Substitutions in a minibinder against a bacterial nuclease

A phenylalanine on a loop of the target, a putative bacterial pre-16S rRNA nuclease, offered a greasy knob at the edge of the binding site. Beside it lay a stretch of strand and a helical surface with a nonpolar middle and charged borders. The 81-residue minibinder laid its first helix along this surface and brought its third against the phenylalanine. All structures and binding effects described here were computed, and none was measured.

Target sequence: MRILALDFGEKRIGAAVSDPLGFTAQGLETIENKGKQNVFQALKELCRETNAEEMVIGLPVNMNGTVGPKAKQVLDLVPELQKELGIPVSTWDERLSSRQALRLMIEEGLSRVKQKKQSDQLAAMIILQGYLESKRPKK

Starting binder: NNNDEDKAIQHMLTFISIKYSYRRALQLTEQEYAGSKRVIRRARRIFRKGVRGLRRAKNVEELKAVNIQFIADLARLLAEQ

Predicted structure:
């Protein structure tokens, strides 16, 4: 069972996929956001290609935990995606994922100017990793 | 837009994401098995082997092959406990 994760942005959507056992998260190429219909079609294709059975979307709440316009947009998308894809769609709090993605890029020596474009993919991976950890069985 | 440059960037980002995931898997295993030095040593060996393989990989397909082996090694370790 594979899980897909998304980091929705105005121009780009970051994506990541799990291994079938849920131990690892792998970043995927970003999807250009050319409108809802094009995005939904790209996501249907990605689900088919990866054989994903679940999707998680980063929830970009404000740092104080309140729901701003971006988080509301994501929450409105969840039921539409679930209907279109026919798989469960949930959200995951992403307040720390962008900071962690930036920190990771700096540690690996990537330039600061290009880091925003590249961080969407890493942010999606970090969202997925956190979600996988939350699903890991506990004693 | 250079196709070779785009492939190199995607390779780097894939490497970074997989390596991060290996680090998290190791940290979780160390937390879960804190009382077993043997399990922790094996988990660390699996992690180091995995990262070494990622560094030697020349393309995304080789990165995927390393990841398949890492997942198998970790799954075997955890199943034995």
């Amino acid at each position: 069972m594979r899980i897909l994760a998304l980091d929705f942005g105005e121009k780009r959507i970051g994506a990541a996929v799990s291994d079938p056992l849920g131990f690892t998260a792998q970043g995927l190429e970003t999807i250009e956001n050319k409108g809802k219909q094009n995005v939904f079609q790209a996501l249907k294709e990605l689900c088919r290609e990866t054989n994903a059975e679940e999707m998680v979307i980063g929830l970009p709440v404000n740092m104080n935990g309140t729901v701003g316009p971006k988080a509301k947009q994501v929450l409105d998308l969840v039921p539409e995606l679930q209907k279109e894809l026919g798989i469960p769609v949930s959200t995951w709090d992403e307040r720390l994922s962008s900071r962690q993605a930036l920190r990771l890029m700096i540690e690996e020596g990537l330039s600061r100017v290009k880091q925003k474009k590249q961080s969407d993919q890493l942010a999606a991976m970090i969202i997925l990793q956190g979600y996988l950890e939350s699903k890991r069985p506990k004693k | 837009n250079n196709n070779d440059e785009d492939k190199a960037i995607q390779h780097m980002l894939t490497f970074i994401s997989i390596k991060y995931s290996y680090r998290r898997a190791l940290q979780l295993t160390e937390q879960e098995y804190a009382g077993s030095k043997r399990v922790i040593r094996r988990a660390r060996r699996i992690f180091r082997k995995g990262v070494r393989g990622l560094r030697r990989a020349k393309n995304v397909e080789e990165l995927k092959a390393v990841n398949i082996q890492f997942i198998a090694d970790l799954a075997r370790l955890l199943a034995e406990q």

Each mutant was compared with the baseline, the best design up to that point. Substitutions always refer to the binder.

The first mutant was R24N+L28F. In helix 1, binder R24 formed a salt bridge with target E133 and lay against Q129, while binder L28 touched E133 and R136. The pair was predicted to be harmful. N24 kept a hydrogen bond to E133, F28 touched only R136, and binder E32 lost its salt bridge to R136. Weaker charge pairing was a plausible cause, though the substitutions could not be separated.

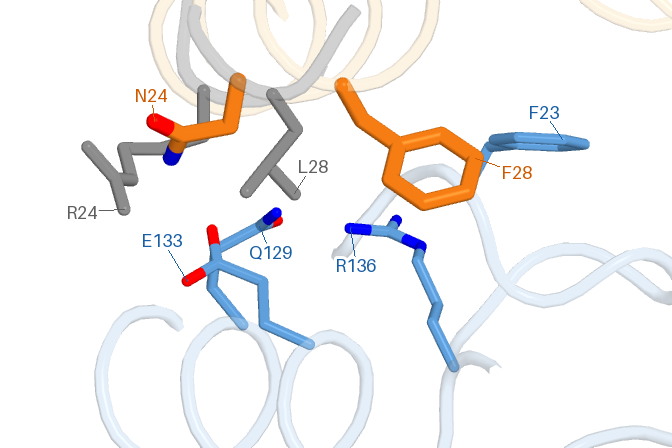
R24N+L28F near target Q129, E133 and R136, with old side chains in gray, new ones in orange and target residues in blue. Each close-up shows one of several predicted models, with close polar atoms joined by dashes; the text counts only contacts that most of the models share.

S17D altered a helix 1 serine that hydrogen-bonded to the backbone of target G27 and rested on M125. The result was a large predicted loss, and the binder could no longer be placed reliably. This close-fitting spot probably could not accommodate a charge shielded from water.

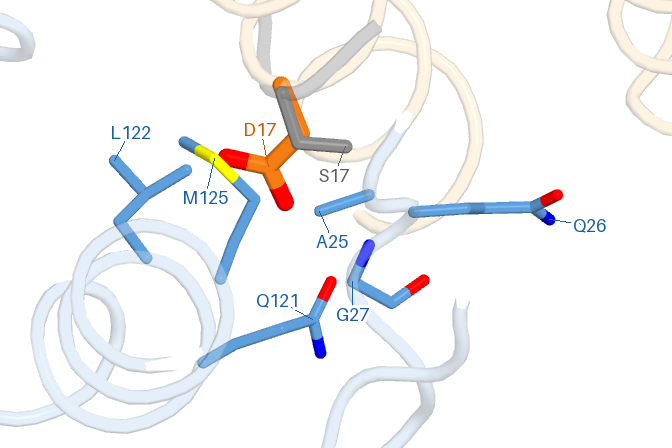
S17D, laid onto the earlier design's pose, near target Q26, G27 and M125.

L13Q+N67H replaced a leucine nestled among target Q118, Q121 and L122, and a helix 3 asparagine hydrogen-bonded to target T24. It was predicted to be very harmful, leaving no dependable model of the complex. Either lost nonpolar contact or the bulkier histidine could have been responsible.

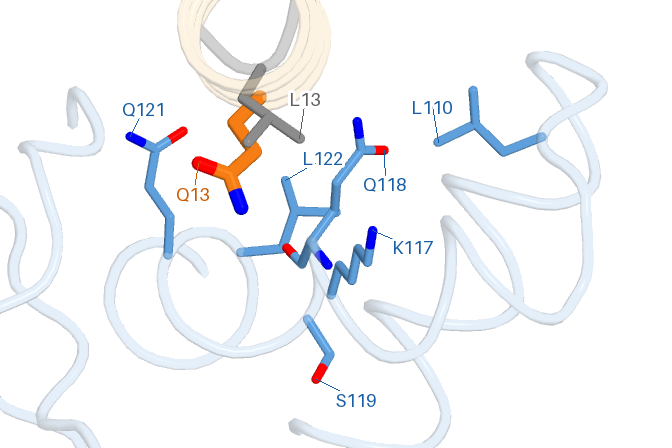
L13Q near target Q118, Q121 and L122.

In T14F+E32D, the original threonine touched target Q26 and the glutamate paired with target R136. The combination was predicted to be harmless. F14 found no lasting contact and binder Q10 lost a hydrogen bond to target Q121, but D32 preserved the salt bridge, suggesting that a shorter acid could serve. The baseline was kept.

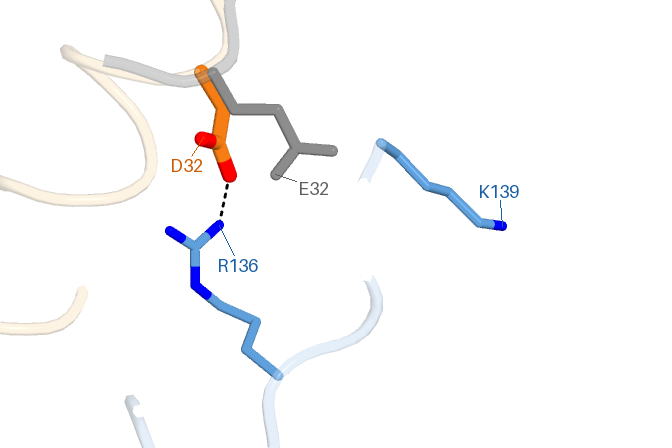
E32D near target R136 and K139.

A25V enlarged a helix 1 alanine that only grazed target F23 and R136. This brought a predicted gain. The valine settled against F23, the loop phenylalanine, and its extra methyl groups probably filled space beside the ring. A25V entered the baseline.

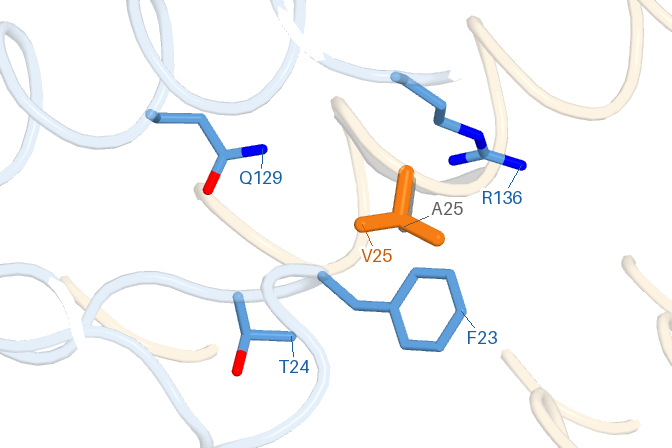
A25V near target F23, T24 and R136.

M12R+L13M changed neighbors in helix 1: M12 rested on target L110, and L13 on Q118, Q121 and L122. The pair was predicted to be helpful. R12 hydrogen-bonded to the backbone of target E108, while M13 kept the leucine's partners. The new bond or the methionine's flexibility might have explained the gain, and both substitutions were carried forward.

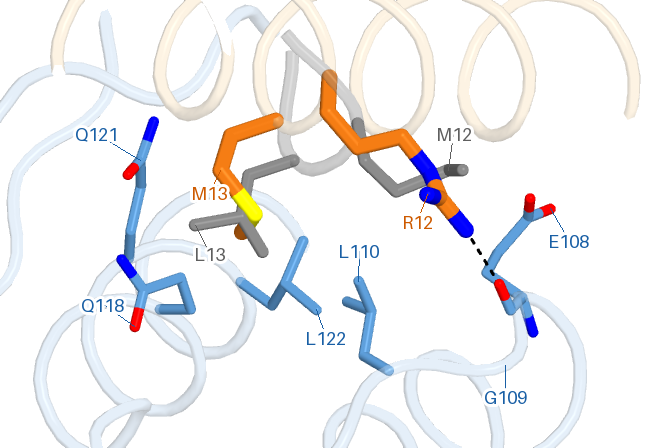
M12R+L13M near target E108, L110, Q118, Q121 and L122.

Q10Y+I16N paired a substitution at a glutamine that now merely skirted target residues 27 to 29 and Q121 with one at an isoleucine set against target L104, E108 and L110. A large predicted loss followed, with no trustworthy binding arrangement. A polar amide among leucines was the likelier culprit, although the tyrosine may have contributed.

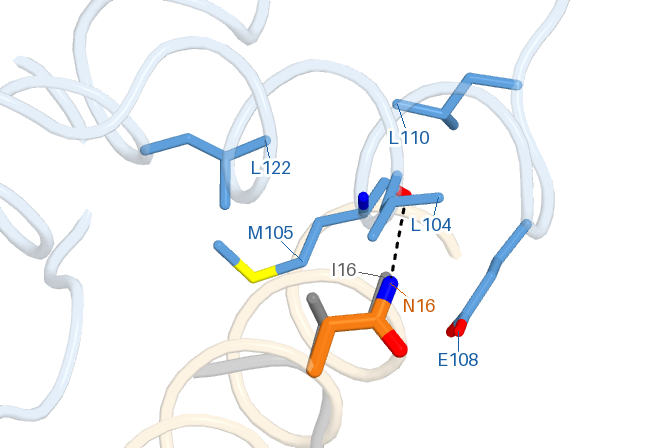
I16N near target L104, E108 and L110.

S21M+N67H involved two residues that met target T24. Binder S21 lay against it and hydrogen-bonded to target Q129 and the backbone of target A25; N67 bonded to T24 itself. The mutant was predicted to be very harmful, and its position on the target became uncertain. Methionine could not replace the serine's hydroxyl and may have crowded the strand, but N67H had also been present in an earlier large loss.

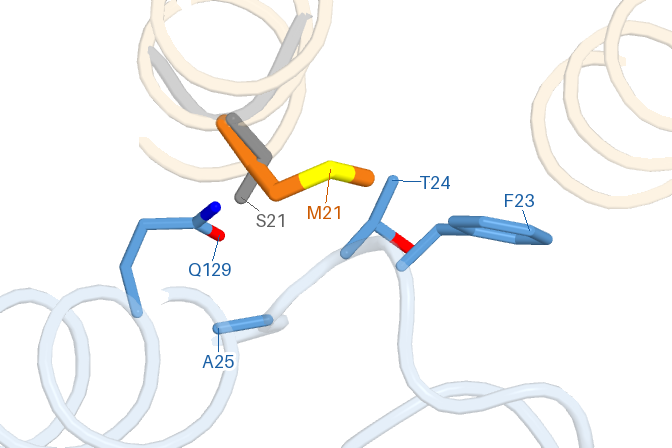
S21M, laid onto the earlier design's pose, near target T24, A25 and Q129.

E32M removed the helix 1 acid that lay along target R136 and paired with its charge. The outcome was a predicted loss. M32 only brushed target P137 and K139, and binder T29 lost its hydrogen bond to R136, while binder F70 left target T24. Since aspartate had been tolerated, the negative charge seemed to matter more than side chain length.

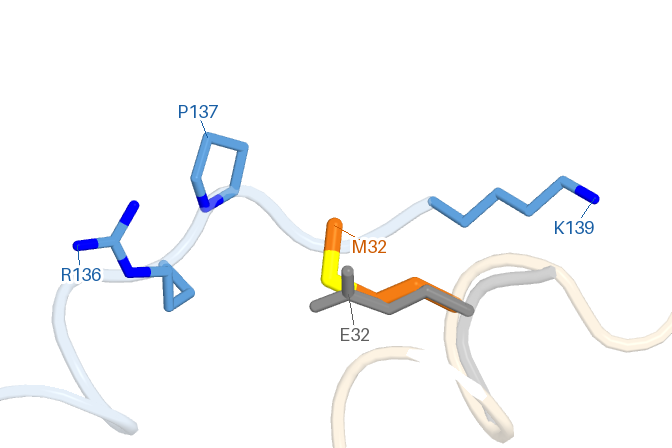
E32M near target R136, P137 and K139.

T14Y put an aromatic ring in place of the threonine touching target Q26. It was predicted to be harmless, and the baseline stood. Tyrosine touched the same glutamine. Together with the earlier phenylalanine, this suggested a position with room to spare and little to gain from filling it.

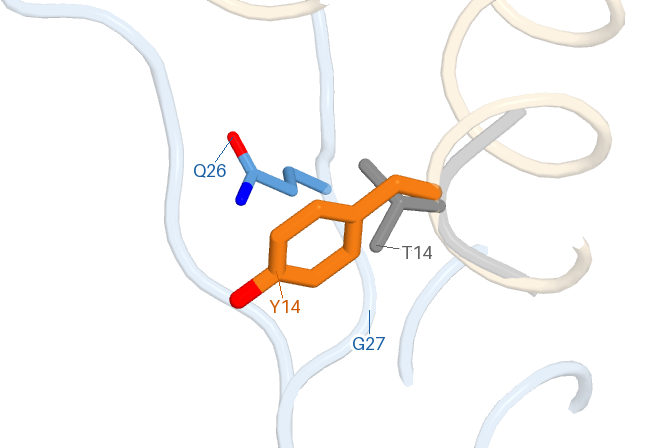
T14Y near target Q26 and G27.

K19R+N67S exchanged a lysine salt-bridged to target E108 and the asparagine bonded to target T24. This mutant was predicted to be harmful. R19 kept the salt bridge, whereas S67 lost the hydrogen bond and scarcely reached target Q26. Serine was perhaps too short, but contacts also shifted at binder positions 13, 14 and 16, so the cause remained open.

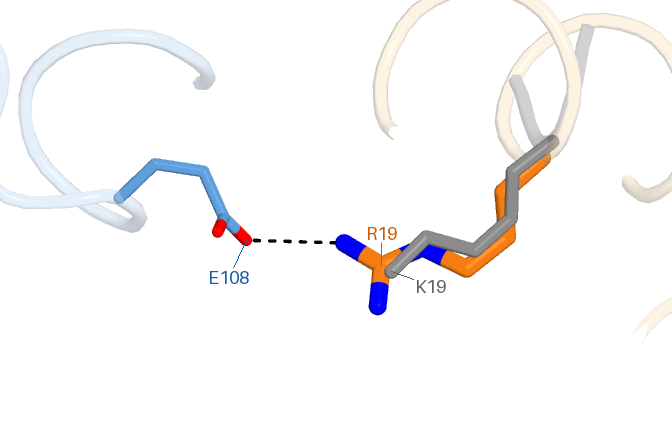
K19R near target E108.

Q10S+I71E changed the lightly engaged glutamine and a helix 3 isoleucine seated on target D19, L21 and F23. The pair gave a predicted loss. S10 made no persistent contact. E71 kept the isoleucine's partners and hydrogen-bonded to the backbone of L21, but brought its negative charge close to D19. Repulsion probably outweighed the new bond, though the serine's share was unknown.

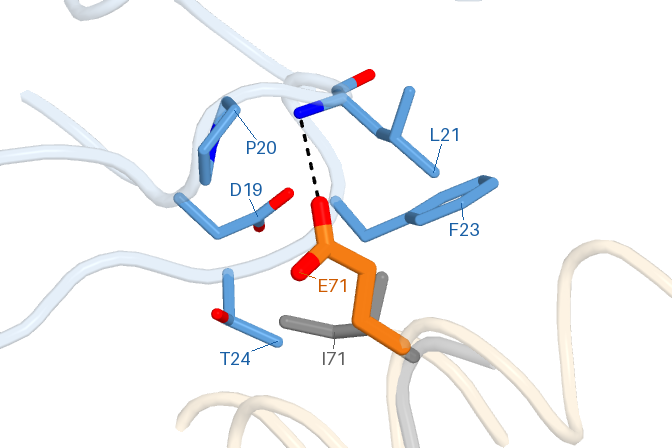
I71E near target D19, L21 and F23.

R12M+Y20H took away the arginine bonded to the backbone of target E108 and a helix 1 tyrosine spread across target L104, M125, I126 and Q129. The predicted loss was large, and no convincing complex emerged. Methionine had occupied position 12 in earlier designs that docked well, so suspicion fell mainly on histidine, a smaller and more polar ring for this nonpolar patch.

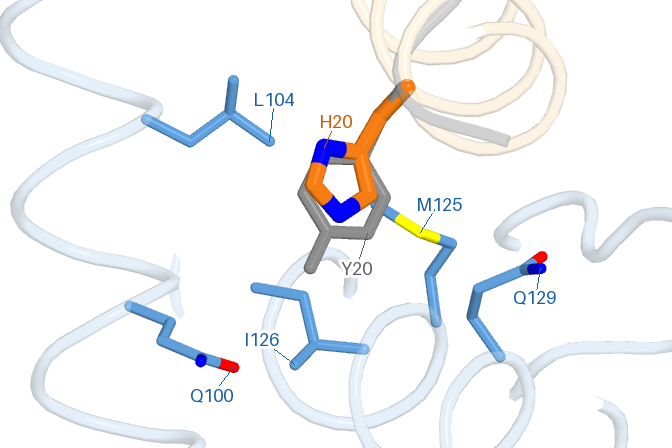
Y20H, laid onto the earlier design's pose, near target L104, M125, I126 and Q129.

M13L+S21M restored the original leucine against target Q118, Q121 and L122 and again replaced the serine bonded to target A25 and Q129. It was predicted to be very harmful, with no reliable placement. Leucine had been compatible with docking before, and N67H was absent, which strengthened the inference that position 21 needed a small polar residue.

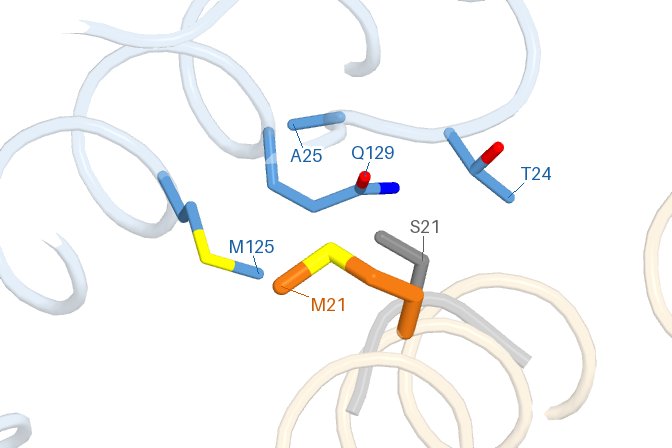
S21M near target T24, A25 and Q129.

E32L+N67H replaced the partners of target R136 and T24. Here the models gave a large predicted loss and no settled arrangement. Leucine could not form the salt bridge, but E32M had lost that too and still docked. Every mutant containing N67H had lost its defined placement, implicating the histidine, although it was never tested alone.

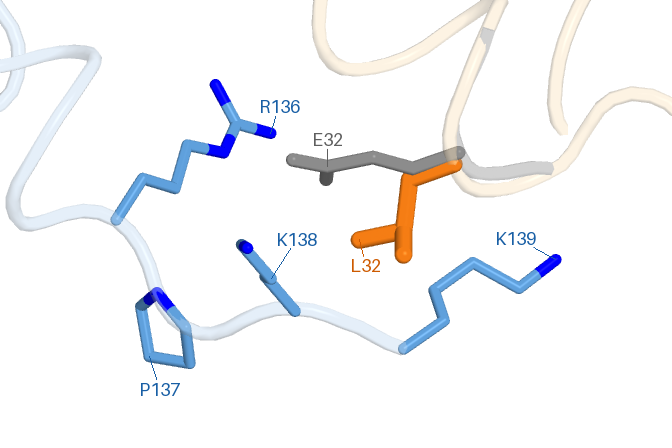
E32L, laid onto the earlier design's pose, near target R136, P137 and K139.

Y20V+L78D substituted the tyrosine covering target L104, M125, I126 and Q129, and a helix 3 leucine resting on target F23. The mutant was predicted to be very harmful. V20 touched target A101, L104 and M105 instead, neighboring helix 1 contacts rearranged, and D78 had no stable partner. Both substitutions stripped cover from nonpolar surfaces, and either might have been costly.

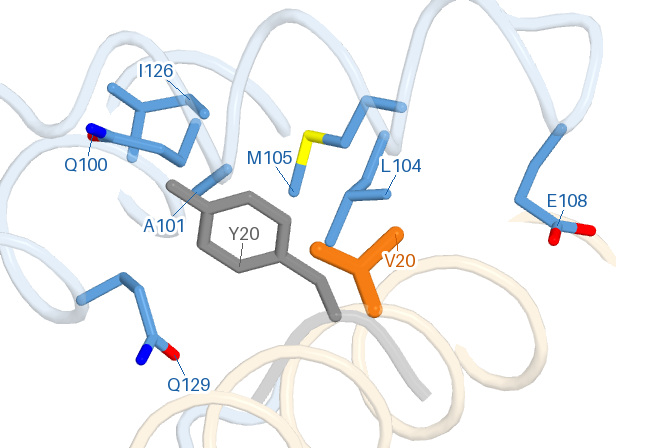
Y20V near target A101, L104, M105 and I126.

R24Y changed only the arginine that lay against target Q129 and formed a salt bridge with E133. A large predicted loss resulted. Tyrosine still touched both residues but had no positive charge, and binder F70 lost contact with target T24. As with the asparagine tried earlier, touching E133 apparently could not replace pairing with its charge.

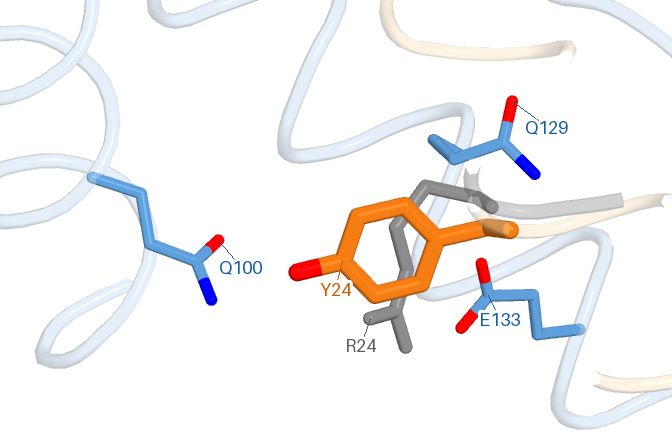
R24Y near target Q129 and E133.

Y22T+L74M altered a helix 1 tyrosine lying on target T24 and a helix 3 leucine lying on target F23. The pair was predicted to be helpful and became the baseline. Both new residues made only glancing contact with those partners. Binder A75 came to rest on F23, while binder M13 left target Q121, and T14 and S17 left target Q26. These contacts did not readily explain the gain.

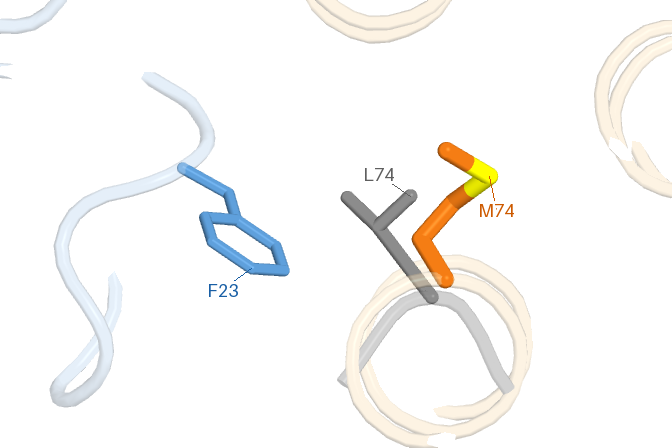
L74M near target F23.

That mutant was the best design overall, carrying M12R+L13M+Y22T+A25V+L74M. It had a confidently modelled interface and represented a large predicted gain over the start.

Final binder: NNNDEDKAIQHRMTFISIKYSTRRVLQLTEQEYAGSKRVIRRARRIFRKGVRGLRRAKNVEELKAVNIQFIADMARLLAEQ

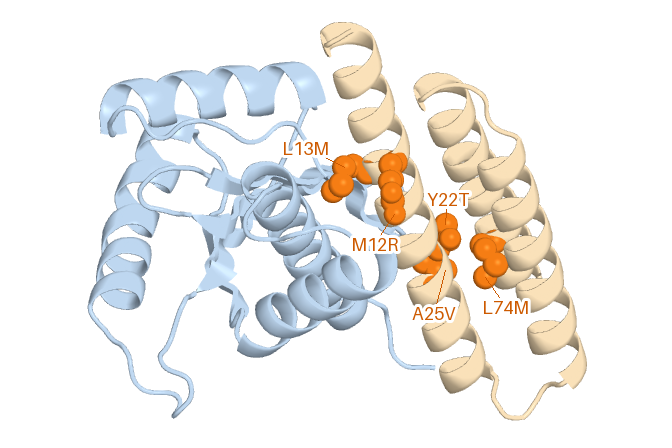
The final complex, with the target in pale blue, the binder in pale orange and side chains that differ from the start as orange spheres.

For this target, the predictions favored nonpolar cover on two patches. Around target F23, that meant valine at binder position 25, with I71, A75 and L78 from helix 3. On the target's helices, it meant methionine or leucine at 13 against L122, isoleucine at 16 against L104, and a large aromatic at 20. In the final model, Y20 covered target L104, M125 and I126 and hydrogen-bonded to Q100. Near the target strand, the predictions favored small polar residues: serines at 17 and 21, and asparagine at 67 for target T24.

At the borders, the models preferred a positive charge at 24 for target E133 and an acid at 32 for target R136. Arginine at 12, reaching the backbone of target E108, was part of a helpful pair, and position 14 was permissive. The predictions argued against a charge at 17, bulk at 21 or 67, an acid near target D19, polar residues on the nonpolar patches, and neutral replacements at 24 or 32. The evidence was clearest at positions 17, 24, 25 and 32, where substitutions had been made singly.